A phenylalanine on a hydrophobic helix marks this site on the target, a CheW-like domain-containing protein from Cyanophyceae. A 66-residue minibinder lays its first two helices along that surface. All structures and binding effects here are model predictions, and experiments might show something different.

Target sequence: MKIVNYSFYCFIPFIQNYLTILMIETQSLSKQKAVGDPYLQLQIDSQTQILLPMVMTKEVLNIPSSRLTVMPNMPPFFLGLLNQRSRIFWAVDLGHFLNLSSLKLDCPHYSIAIIHSRKKALALAVEKVMGVTRFPQEKIESPFSTVEAGLIPYLQGCIPQERQLFLILDPEAILEAAILNI

Starting binder: SKLLKKMVDEPLKMGKDIIRAQPTKKEKRKVARKIMKIFRMGLKEFGFPDKYMDYVEDVLDETVNN

Here is the predicted structure of the unmutated complex.
Amino acid sequence: MKIVNYSFYCFIPFIQNYLTILMIETQSLSKQKAVGDPYLQLQIDSQTQILLPMVMTKEVLNIPSSRLTVMPNMPPFFLGLLNQRSRIFWAVDLGHFLNLSSLKLDCPHYSIAIIHSRKKALALAVEKVMGVTRFPQEKIESPFSTVEAGLIPYLQGCIPQERQLFLILDPEAILEAAILNI
Amino acid sequence: SKLLKKMVDEPLKMGKDIIRAQPTKKEKRKVARKIMKIFRMGLKEFGFPDKYMDYVEDVLDETVNN
């Protein structure tokens, strides 16, 4: 067996993704002192952080890239099909889909957040799962004047911070748009 | 070697926070075992030297016991 530097680099998100799952299962989120609705914090690239409403998040996974079955003749943001617990999900490179950065991980693993609404579901591949955070609704602002027009249809809002902007995804909009391309 | 320890320490902070959030020592031990299972899987998958399994176990045990 050989060890390469990029393997160790992927170790951190591998562990953190599983620990996030454990936090959800043990309801450690309910013991946090912060007020507000819970969001899964996702890193798309070095400058872009996405907030995914936890109520729309079915599962968080860290998987080998070989678990995805690549399909021909699909838009490039489709990474392939994921079989998880006997259910099939399309996996989407979220940064690519949003016309941001494509995944450039040196790791042979994907960080995946499965979103769902009613009968639709999608696996979102991201650079890194940062953990769970809470924000009260009062901190949520309209994205209209703050973000590029192309992103606005996919957002519920944004939360400006000192050096970064959190973008709150609208999972329903993502699901609808991505499924139309299948 | 020192880089590897830093890479283990970063997610280990999150593991310790999860343990500390539990209300009783019984629950802390229960969660610590699950965290240790996660670290064993990752340390093995990514080829970390065996000493890091002992290291993580010692840190988690210390966190359970304060």

That phenylalanine is the target's Phe11. Substitutions are always in the binder, and each variant is built on, and compared with, the working design, the best so far.

The first change is P23V, I35Y and L43S. Pro23, in a loop, has no steady partner; on helix 2, Ile35 touches the target's Leu19 and Leu22, and Leu43 its Phe11. The predicted hold is looser. Tyr35 keeps only Leu19 and Ser43 hardly reaches Phe11, so thinner hydrophobic packing is the likely cost.

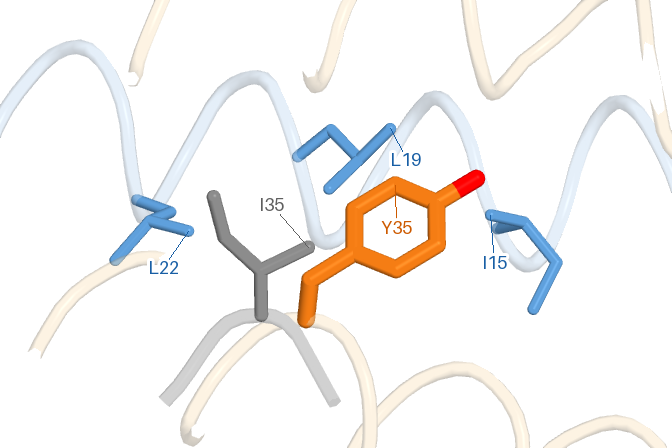
I35Y, with the old side chain gray, the new one orange, and target Ile15, Leu19 and Leu22 blue. Only one of the repeated predictions is pictured each time, with dashes for its possible hydrogen bonds; the description keeps to bonds found in a majority of the models.

Consider P23E, F39L and F46Q. Pro23 lies clear of the target, Phe39 meets target Phe11 and Ile15, and Phe46 covers target Ser7, Cys10, Phe11 and Phe14. The prediction is greatly reduced binding. No reliable pose emerges, though stripping two rings from helix 2 plausibly undermines its fit to this aromatic patch.

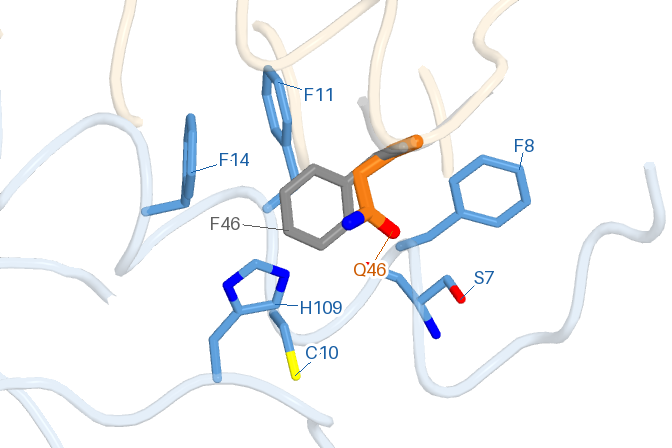
F46Q, overlaid on the earlier pose, near target Cys10, Phe11 and Phe14.

Try M7F, I18L and F46V, where Met7 contacts target Phe8 and Ile12, Ile18 contacts target Leu19 and Met23, and Phe46 covers the Phe11 patch. Modelled binding drops steeply. The binder cannot be placed with confidence; losing the ring at 46 is again a suspect, but is not isolated.

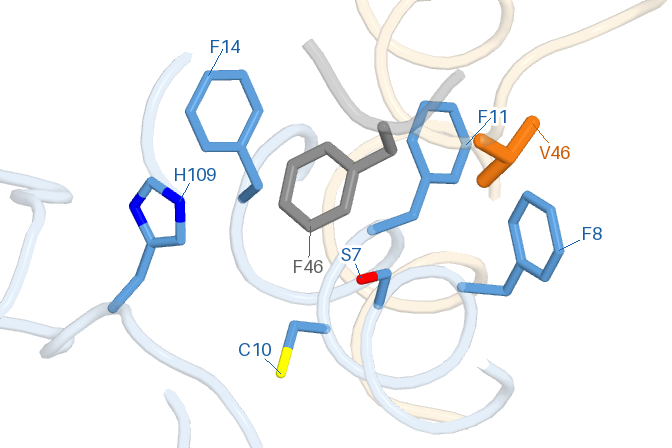
F46V, overlaid on the earlier pose, near target Ser7, Phe11 and Phe14.

The next change is Q22M, L43I and F46Y. Loop residue Gln22 hydrogen-bonds to target Ser28, while Leu43 and Phe46 share target Phe11. The computed hold is far tighter, and all three enter the working design. Met22 rests on target Thr26, and Ile43 keeps Phe11. Tyr46 retains the old ring's contacts, reaches target Pro108 and hydrogen-bonds to target His109. The binder's Ala21 also gains a backbone hydrogen bond with target Lys31. Both ends of the interface seem better secured, though no single substitution can claim the gain.

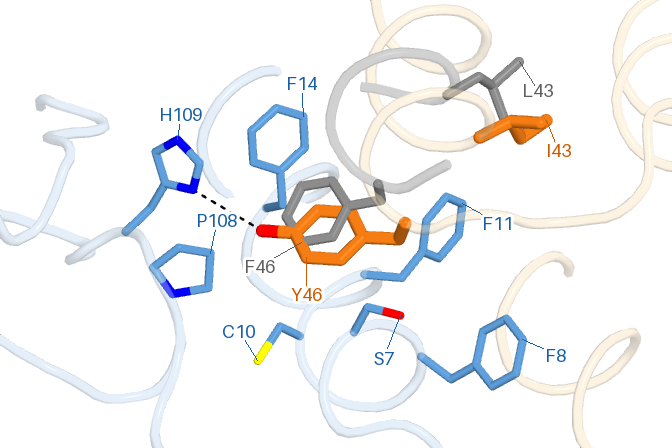
F46Y and L43I with target Phe11, Phe14, Pro108 and His109.

Look at L4Q, early in helix 1, where Leu4 leans on target Phe8. The prediction is essentially no effect on binding, so leucine stays. Gln4 still meets Phe8 and the binder's Leu3 joins it, suggesting a tolerant edge.

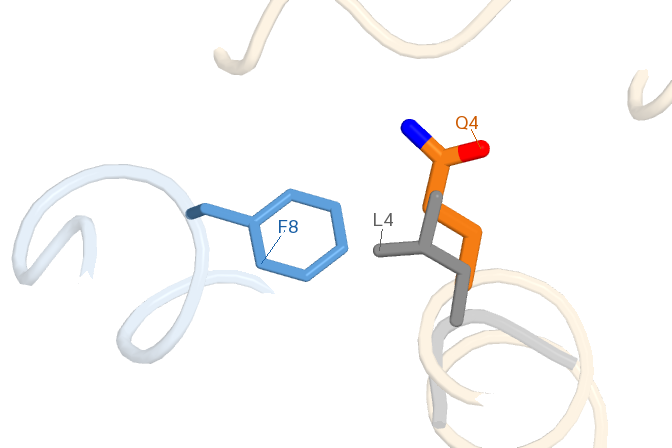
L4Q beside target Phe8.

Take K34F, I38M and G47I. Lys34 lies against target Leu22, Ile38 against target Ile15, Tyr18 and Leu19, and Gly47 grazes target Phe8. Binding falls sharply, per the model. There is no trustworthy pose to read; disturbed packing along helix 2 and a loop deprived of glycine's flexibility are both possible.

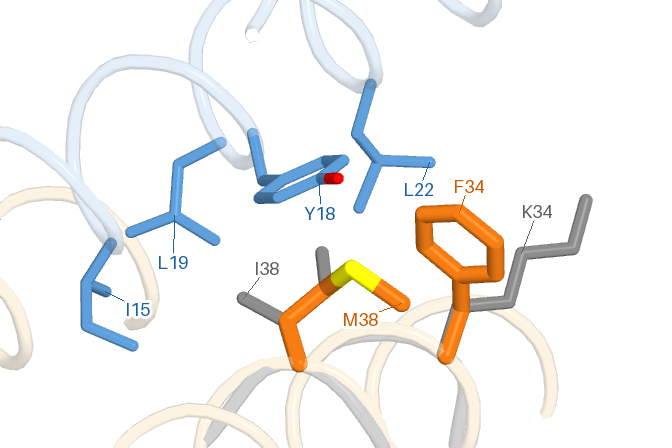
I38M and K34F, overlaid on the earlier pose, with target Ile15, Tyr18, Leu19 and Leu22.

Now the change is M14L, G15Y and I38Y. Met14 spans target Gln16, Leu19, Thr20 and Met130, Gly15 skims Leu19, and Ile38 sits on target Ile15, Tyr18 and Leu19. The expected hold is far looser. Tyr15 packs broadly on the target helix and hydrogen-bonds to its backbone, but Leu14 keeps only Leu19, Tyr38 only Tyr18, and the binder's Glu10 loses its salt bridge to target Lys128. Two bulky rings may shift the helices out of their fit.

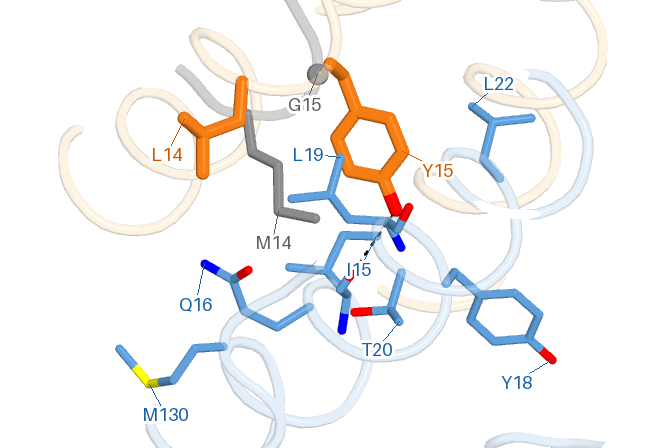
M14L and G15Y with target Ile15, Tyr18, Leu19 and Met130.

Consider E10F, A21E and I43V. Glu10 touches target Ile12 and pairs with target Lys128, Ala21 bonds to the backbone of target Lys31, and Ile43 meets target Phe11. The predicted call is much weaker binding. Glu21 keeps the backbone bond and adds a hydrogen bond to target Ser30. Phe10 lies on target Ile12 and Gln16 but cannot form a salt bridge, and the shorter Val43 scarcely reaches Phe11. Those losses probably outweigh the additions.

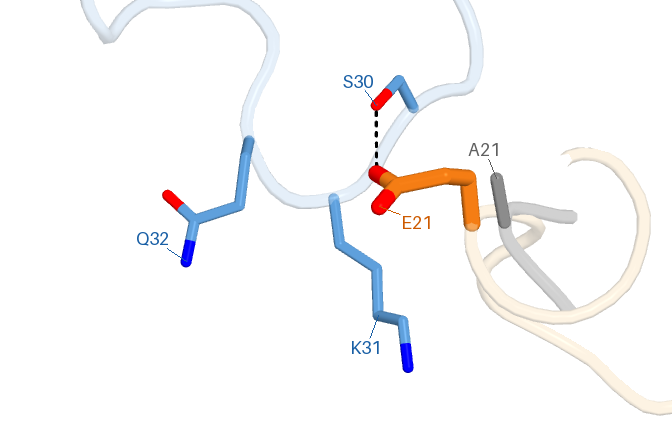
A21E beside target Ser30, Lys31 and Gln32.

Try F48R, in the loop after helix 2, where Phe48 contacts target Phe8 and Phe11. Modelled binding rises, and Arg48 joins the working design. The arginine only brushes target Ser7 and Phe8. The binder's Ile38 regains target Leu22, while its Leu4, Met7 and Phe39 lose some packing. These contacts do not explain the gain.

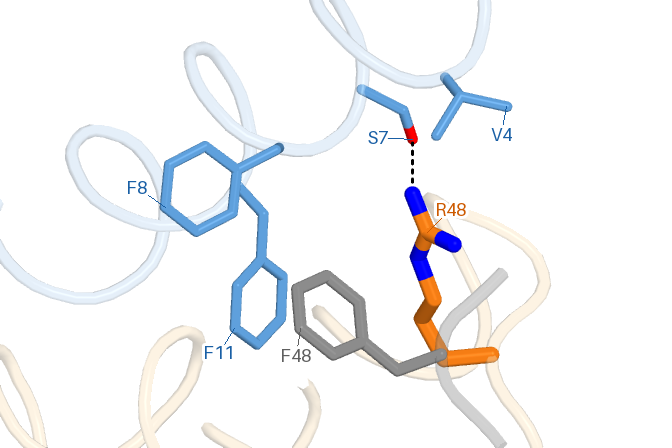
F48R with target Val4, Ser7, Phe8 and Phe11.

The change here is K34W, replacing the lysine that lies against target Leu22. The predicted hold is far looser. No dependable pose results, but this time the substitution stands alone. Since the Phe34 variant also fares badly, the spot may suit a slender, flexible, charged side chain better than a rigid ring.

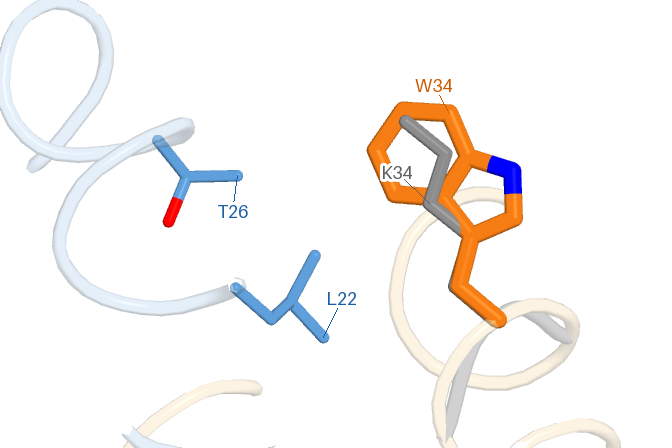
K34W, overlaid on the earlier pose, near target Leu22 and Thr26.

Look at M7E, G15I and R48F. Met7 rests on target Phe8, Gly15 skims target Leu19, and Arg48 brushes target Ser7 and Phe8. The prediction is enhanced binding, and all three carry forward. Glu7 makes only glancing contact, the binder's new Ile15 settles on Leu19, and the restored Phe48 meets target Ser7 and Phe11. Because arginine alone was earlier preferred at 48, the gain probably comes from the other two. Isoleucine may fill the space glycine leaves without tyrosine's bulk.

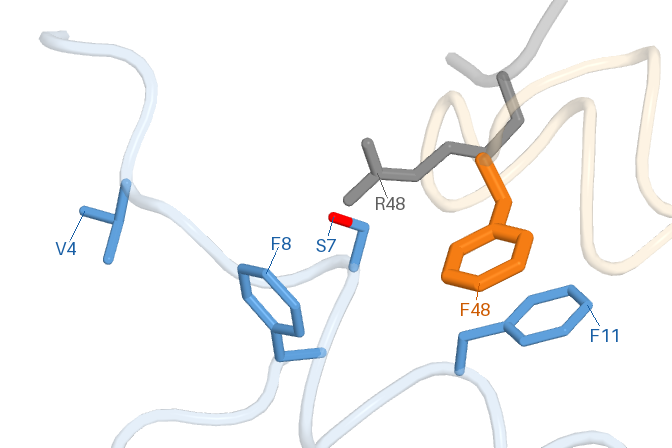
R48F with target Val4, Ser7, Phe8 and Phe11.

Take E27Q, K28R and Y46L. Glu27 grazes target Leu29, Lys28 sits near the like charge of target Lys31, and Tyr46 now covers target Tyr6, Cys10, Phe11, Phe14 and Pro108. Computed binding drops heavily. Gln27 and Arg28 have no steady partners, Leu46 loses Tyr6 and Pro108, and the binder's Glu10 salt bridge disappears. As with glutamine and valine, the likely lesson is that position 46 needs an aromatic ring's breadth.

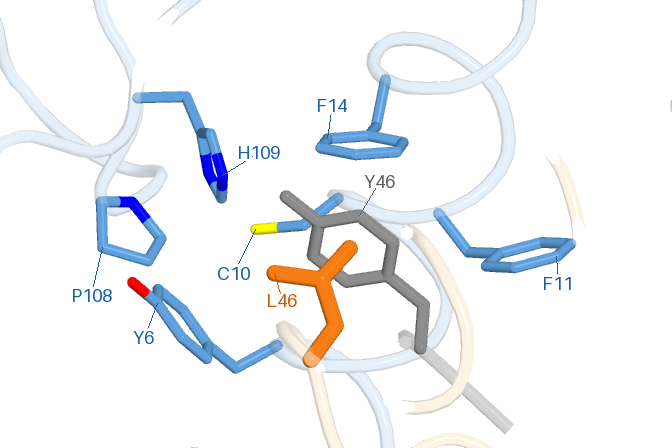
Y46L with target Tyr6, Phe11, Phe14 and Pro108.

Another change is P11G, in helix 1, where Pro11 touches target Ile12 and Gln16. The modelled hold is about the same, so proline stays. Gly11 makes little contact, but the binder's Glu7 now meets Ile12 and forms a salt bridge with target Lys128, perhaps compensating.

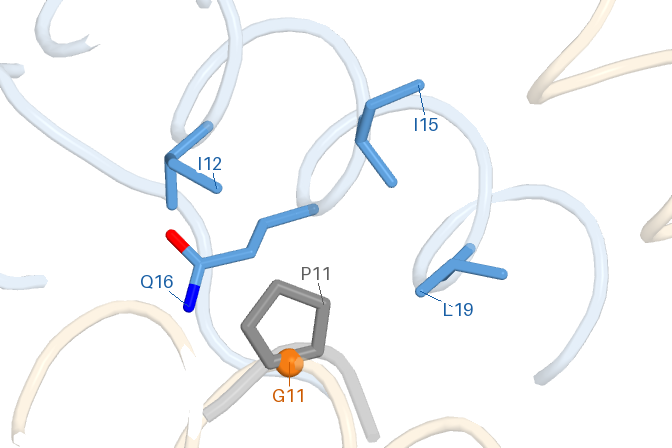
P11G near target Ile12, Ile15, Gln16 and Leu19.

Consider L4W, again at the leucine leaning on target Phe8. The prediction is little effect on binding, and Leu4 is kept. Trp4 meets the same ring, as the binder's Phe48 now does, so extra bulk at this edge apparently buys nothing.

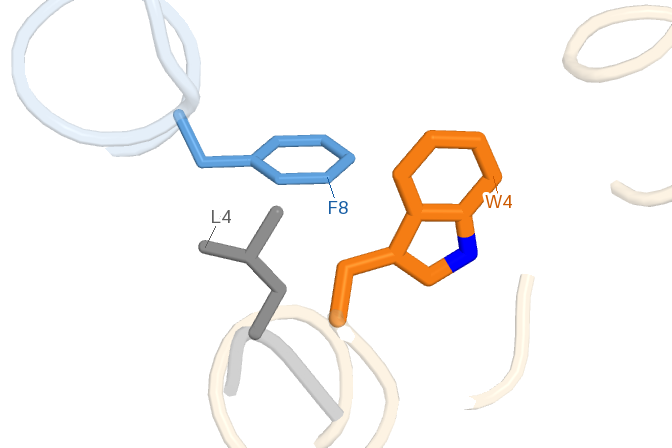
L4W beside target Phe8.

Try L4R, R20W and F48W, where Leu4 touches target Phe8, Arg20 grazes target Lys31, and Phe48 contacts target Ser7 and Phe11. Predicted binding falls a long way. Without a credible pose the cause stays open; position 48 accepts phenylalanine and arginine, but tryptophan's broad, rigid ring may not fit.

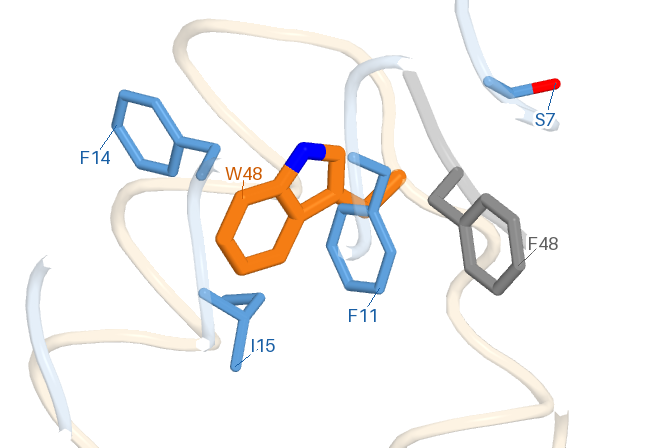
F48W, overlaid on the earlier pose, near target Ser7, Phe11, Phe14 and Ile15.

The best design overall carries M7E, G15I, Q22M, L43I and F46Y. It is predicted to bind far better than the start, with a confidently modelled interface.

Final binder: SKLLKKEVDEPLKMIKDIIRAMPTKKEKRKVARKIMKIFRMGIKEYGFPDKYMDYVEDVLDETVNN

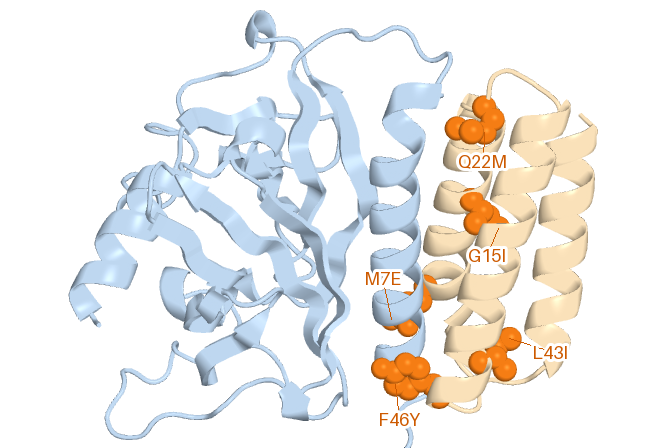
The whole final complex, with the target pale blue, the binder pale orange and side chains that differ from the start as orange spheres.

The predictions favor a continuous hydrophobic face along the target helix. Around the target's Phe11 and Phe14, that means an aromatic ring at binder position 46, preferably tyrosine reaching toward target Pro108, with isoleucine or leucine at 43. Along the target's Ile15, Tyr18, Leu19 and Leu22, it means the binder's medium-sized Met14, Ile15, Ile18, Ile35 and Ile38, flanked by Phe39 and a flexible Lys34. At the margins, the favored design pairs Glu10 with target Lys128, bonds the Ala21 backbone to target Lys31, and lays Met22 on target Thr26 and Leu29. Binder positions 4 and 11 are more forgiving.

The predictions argue against large rings at 34, crowding 15 and 38 with tyrosines, shortening 43, giving up the charge at 10, and removing the ring at 46. Of these warnings, only tryptophan at 34 rests on a lone substitution; the others are inferred from combinations.